User: What surface does my 85-residue minibinder cover on its target, an N-acetyltransferase domain-containing protein?

Target: MSVLVDDRRTGLEIGYAATDWTNPITFDDYEQAMRDWSVQTIVKNSQPIGAVYRKGDELHVSILPAWRCQWVTKGILRQLFNRKKIATQVSAGHDYMYGILERLGFKQTTGNWMVKEQNHGH

Starting binder: MSEKEKKIYEALKIAAESPYLHLIFAQQFGGGANDLKDMVKNIKEYEEIKEVFEKAIKNYEEEGDEDLAKEAKELLKKVKKILGL

Backbone model:
Amino acid sequence: MSVLVDDRRTGLEIGYAATDWTNPITFDDYEQAMRDWSVQTIVKNSQPIGAVYRKGDELHVSILPAWRCQWVTKGILRQLFNRKKIATQVSAGHDYMYGILERLGFKQTTGNWMVKEQNHGH
Amino acid sequence: MSEKEKKIYEALKIAAESPYLHLIFAQQFGGGANDLKDMVKNIKEYEEIKEVFEKAIKNYEEEGDEDLAKEAKELLKKVKKILGL
Repeated sequence: MSVLVDDRRTGLEIGYAATDWTNPITFDDYEQAMRDWSVQTIVKNSQPIGAVYRKGDELHVSILPAWRCQWVTKGILRQLFNRKKIATQVSAGHDYMYGILERLGFKQTTGNWMVKEQNHGH
Repeated sequence: MSEKEKKIYEALKIAAESPYLHLIFAQQFGGGANDLKDMVKNIKEYEEIKEVFEKAIKNYEEEGDEDLAKEAKELLKKVKKILGL
């Protein structure tokens, strides 16, 4: 069973480990950079596998390489998208993500931003 | 494209019929890629595609996503036929 857990420290550690650092920073610098973001951990079978970052409407997800084929489920996506409005940026060199996000209900707005708006009936 | 690469591309198009599998393949093979044709260059063996499907199906079954598991199994049958697996 995959769930989101309100464990900020574990989420930061996982997200730091899952990042491919070109110019590494210390974990302390990373933690400071993320200070304004809410952080949750994705846990699968008691194993931390990913991190979820939110700031306002903005959502980002980071998954450990070993788990990238094993985290995408309806349940996790429902938990991730359980908001009235969600925004995310498509990184340079990853244009394939625009089509995927469109099929998940996002629409391109300005530049590399993709926005999903939902009429939640609760 | 080579004949091998053409078959891989056709297999990727089949996987992409599911947005869930599309996302998974992008996470596995999307490094430095802008589209599905670019992803072909990141796949060396047909078995890599089969392995991603098998991991995804196992995950769906473990999580109780029966409709996704069924869809992925059907798509994998098509992919196996194309790749000769």

Expert: It covers the target's loop around Cys69 and Val72, a helix bearing Tyr96, Met97, Ile100 and Arg103, and a polar edge with Ser2, Lys44 and Lys74. All structures and binding outcomes here are computed, not measured.

User: Call the best design at each step the template. Would ordering K55L give me a better binder?

Expert: Yes, a better one is predicted, and it becomes the template. In binder helix 4, leucine lies against the target's Cys69 and Gln70, as lysine did. A fully nonpolar side chain probably suits that patch better.

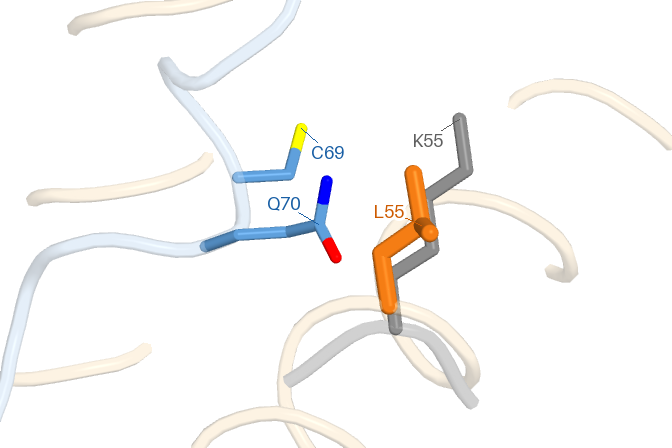
K55L, with the old side chain gray, the new one orange, and target Cys69 and Gln70 blue. Throughout, dashed lines are the polar contacts of just the one model drawn; the text follows the consensus of the predictions, so the two can differ.

User: Is the N59K variant predicted to be the better binder?

Expert: No, far worse. Asn59 in binder helix 4 hydrogen-bonds to target Lys44 and the Val72 backbone. With lysine, the binder cannot be placed reliably, so repulsion from Lys44 is only a plausible explanation.

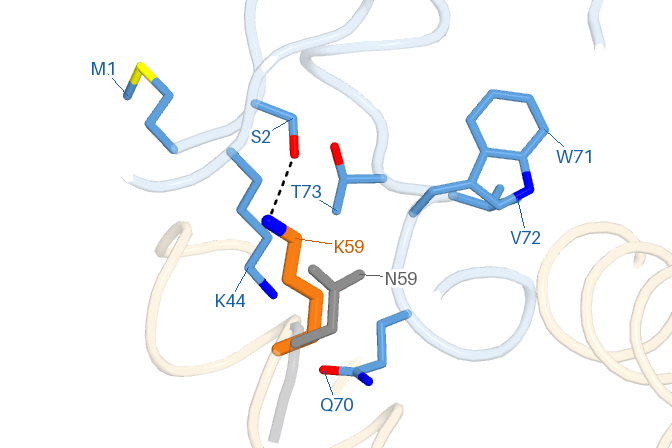
N59K near target Lys44, Gln70 and Val72.

User: Is E17A a favourable mutation for binding?

Expert: It is predicted to be neutral, so the template stays. This helix 1 position bonds to target Arg103 through its backbone, which alanine does too.

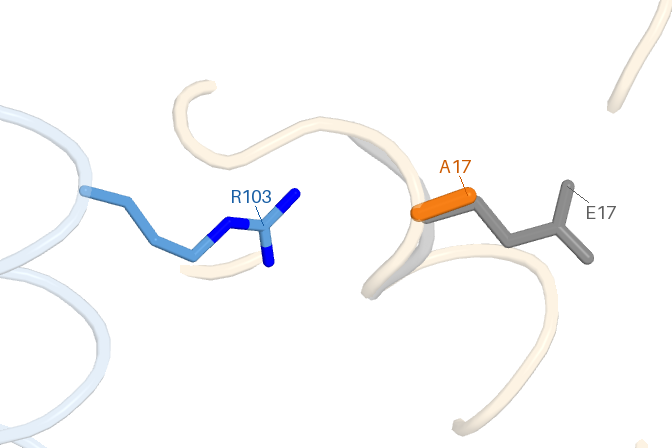
E17A beside target Arg103.

User: Does E63L bind less well than the template?

Expert: Yes, it is predicted to bind less well. Glu63 in binder helix 4 hydrogen-bonds to target Ser2 and forms a salt bridge with Lys44. Leucine still touches both but can make neither interaction, which likely explains the loss.

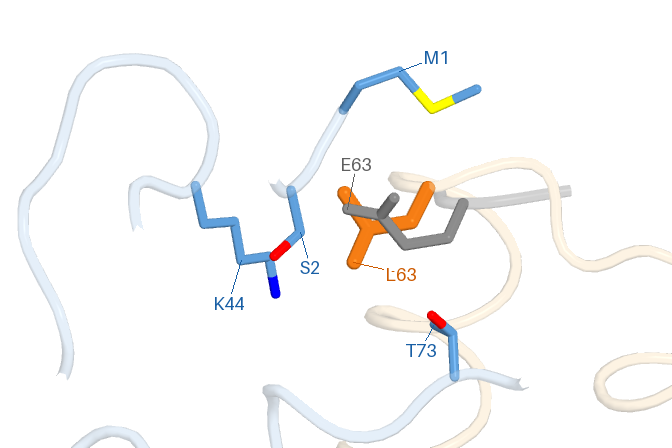
E63L among target Met1, Ser2, Lys44 and Thr73.

User: How does Q27S affect recognition of the target?

Expert: Predicted recognition is essentially the same, and the template keeps glutamine. Serine in binder helix 2 gives up contact with target Arg68 but preserves a hydrogen bond to Trp71, perhaps the more useful interaction.

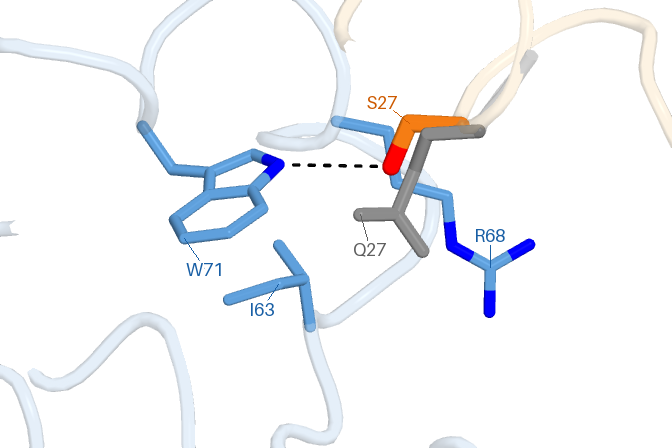
Q27S near target Arg68 and Trp71.

User: Is Q28I expected to enhance or reduce affinity?

Expert: It is expected to reduce it sharply. Both residues reach from binder helix 2 to target Cys69, and the contacts do not explain the drop.

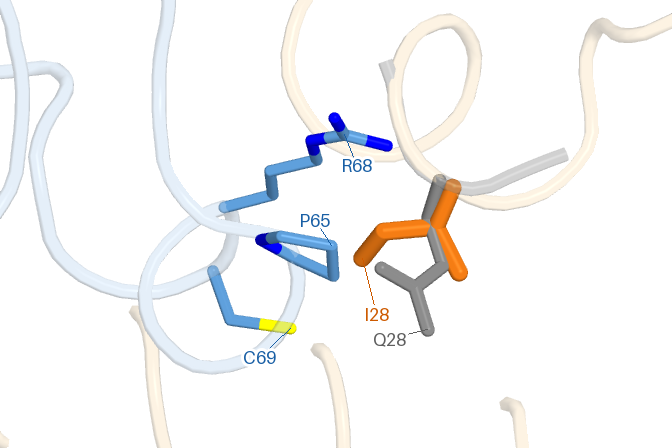
Q28I with target Pro65, Arg68 and Cys69.

User: Would A26E give me a better binder than I have now?

Expert: No, the prediction is a worse one. Ala26 in binder helix 2 rests on target Tyr96. Glutamate adds a backbone hydrogen bond there and reaches Met97 and Ile100, but placing a charge among these hydrophobic residues may cost more than it gains.

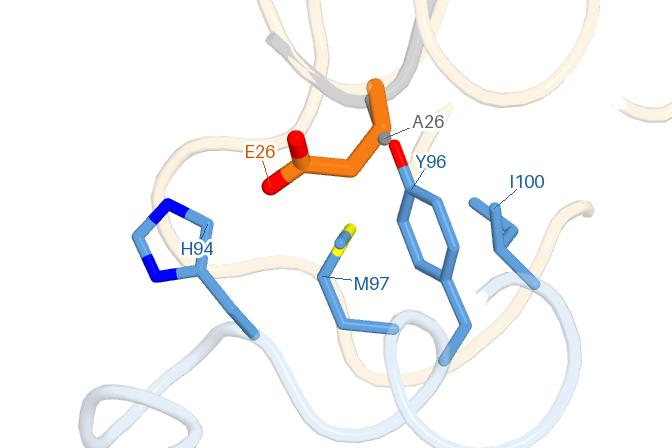
A26E facing target Tyr96, Met97 and Ile100.

User: Is L23K predicted to be better?

Expert: No, much worse. Leu23 in binder helix 2 nestles against the target's Val72, Met97 and Ile100. Lysine only grazes them, and its charge is probably unwelcome on this greasy patch.

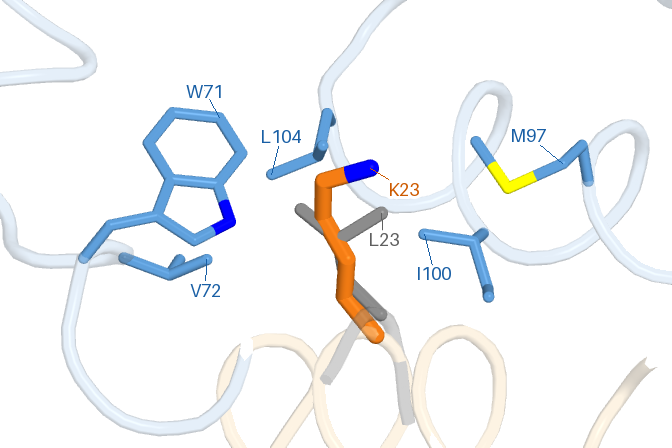
L23K among target Trp71, Val72, Met97 and Ile100.

User: Is L23Q a favourable change?

Expert: No, it is predicted to be strongly unfavourable. Glutamine keeps target Val72 and Ile100 but loses Met97, while the binder's Tyr20 loses Val72. Even uncharged polarity seems poorly tolerated here.

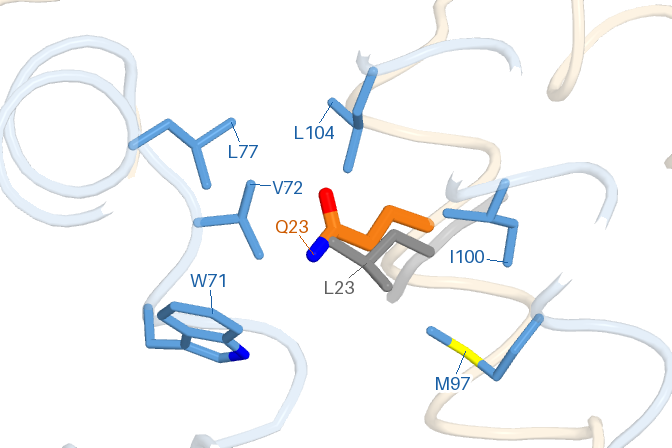
L23Q with target Val72, Met97 and Ile100.

User: Does L55T weaken binding?

Expert: Yes, modelled binding is weaker, so leucine stays. Threonine retains target Gln70 but loses Cys69, and the binder's Asn59 shifts its hydrogen bond from the backbone of target Val72 to that of Gln70. Position 55 appears to need reach as well as nonpolar character.

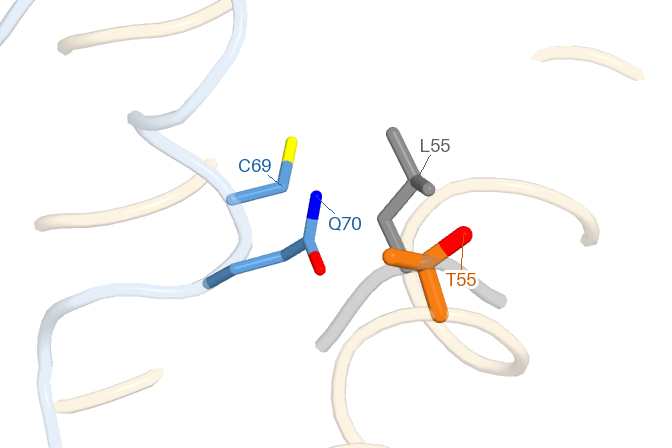
L55T beside target Cys69 and Gln70.

User: What does I24T do to recognition?

Expert: Predicted recognition improves, and the mutation joins K55L in the template. Isoleucine in binder helix 2 touches target Cys69 and Val72. Threonine touches only Cys69, while the binder's Tyr20 gains target Thr73. A smaller residue may let the target loop settle differently, though the contacts do not establish that.

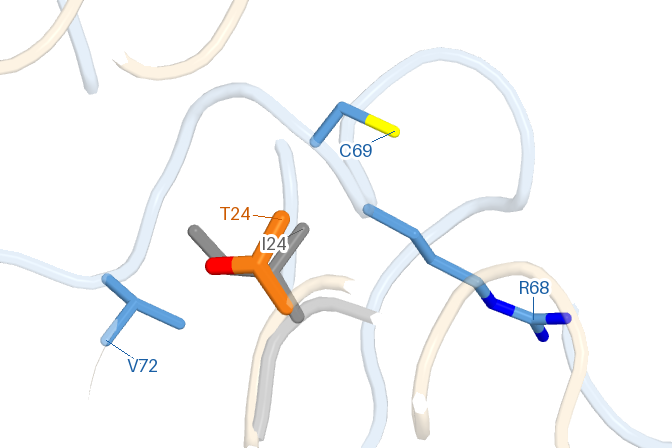
I24T near target Arg68, Cys69 and Val72.

User: Should I expect V52A to raise or lower affinity?

Expert: Neither is expected, and valine stays. Alanine in binder helix 4 nearly loses valine's contact with target Cys69, but a new backbone hydrogen bond between the binder's Ala56 and Cys69 may compensate.

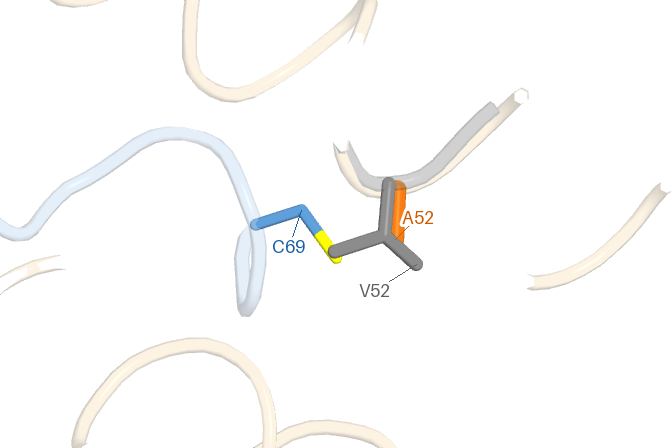
V52A beside target Cys69.

User: Would ordering A26K get me a better binder?

Expert: No, a far worse one is predicted. Lysine still meets target Tyr96, but the binder's Asn34 loses its backbone hydrogen bond to that residue and Met39 loses contact with it, despite new contacts elsewhere. Together with A26E, this suggests that long, charged side chains fit poorly here.

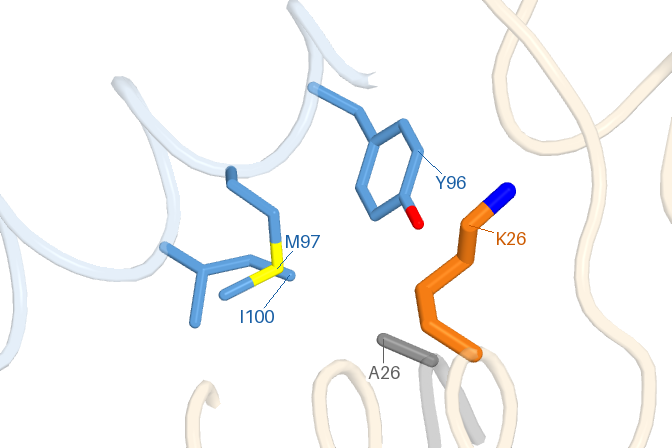
A26K facing target Tyr96, Met97 and Ile100.

User: Is N59D predicted to beat the template?

Expert: No, it is predicted to be comparable, so asparagine stays. Aspartate forms a salt bridge with target Lys44 and bonds to the backbone of Trp71 instead of Val72. The binder's Glu63 meanwhile loses its own bridge to Lys44 and a hydrogen bond to target Ser2, possibly cancelling the gain.

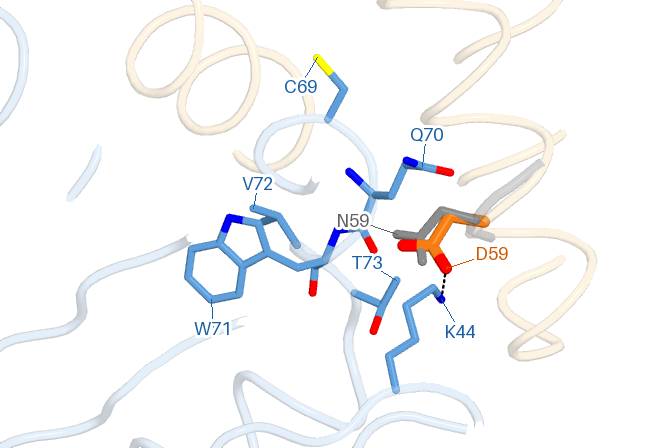
N59D near target Lys44, Gln70, Trp71 and Val72.

User: Is E63L favourable now that the template carries I24T?

Expert: No, it is computed to be strongly unfavourable. Leucine touches only target Met1 and Thr73, giving up Ser2 and Lys44, and the binder's Asp67 loses its salt bridge to target Lys74. Glutamate's polar bonds again seem important.

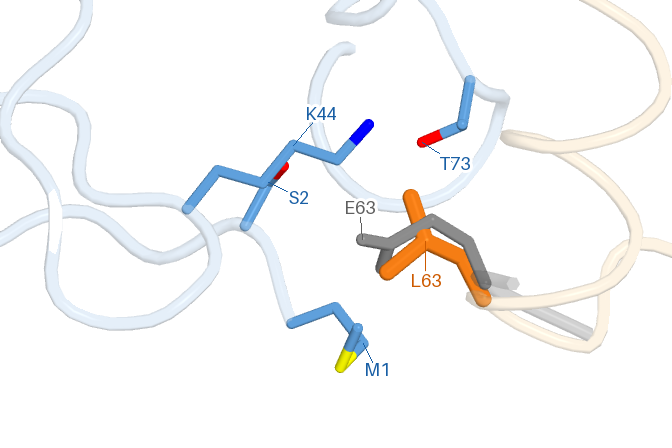
E63L with target Met1, Ser2, Lys44 and Thr73.

User: Does L68W bind less well than the template?

Expert: No, it is predicted to bind better and is carried forward. Leucine in binder helix 5 meets only target Lys74, whereas tryptophan spans Val72, Thr73 and Lys74. Its broad ring probably covers this stretch more fully. Among other shifts, the binder's Tyr20 trades target Thr73 and Lys74 for Leu104.

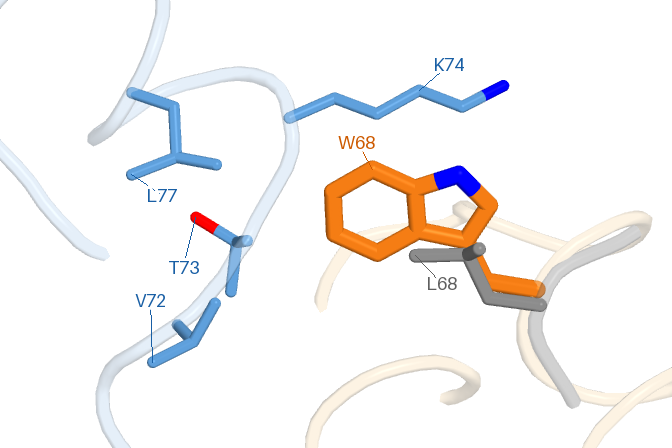
L68W with target Val72, Thr73, Lys74 and Leu77.

User: Which design is best overall?

Expert: I24T/K55L/L68W, which is predicted to bind far better than the starting design and has a confidently modelled interface.

Its sequence: MSEKEKKIYEALKIAAESPYLHLTFAQQFGGGANDLKDMVKNIKEYEEIKEVFELAIKNYEEEGDEDWAKEAKELLKKVKKILGL

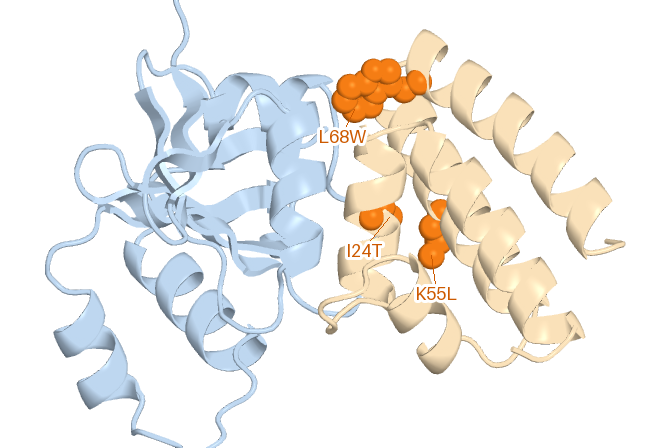
The final complex, with the target pale blue, the binder pale orange and the I24T/K55L/L68W side chains as orange spheres.

User: What does this target want from a binder?

Expert: The predictions favour nonpolar packing at three binder positions: Leu23 against target Val72, Met97 and Ile100, Leu55 against Cys69 and Gln70, and Trp68 across Val72 to Lys74. In binder helix 2, they prefer a small Ala26 facing target Tyr96, and threonine at 24 and glutamine at 28 over isoleucine beside target Cys69.

At the polar edge, they favour the binder's Glu63 for target Ser2 and Lys44, with asparagine or aspartate at 59. Binder positions 17, 27 and 52 tolerate the smaller residues tried. The predictions argue against polar residues at 23, long charged ones at 26, threonine at 55, lysine at 59 and leucine at 63.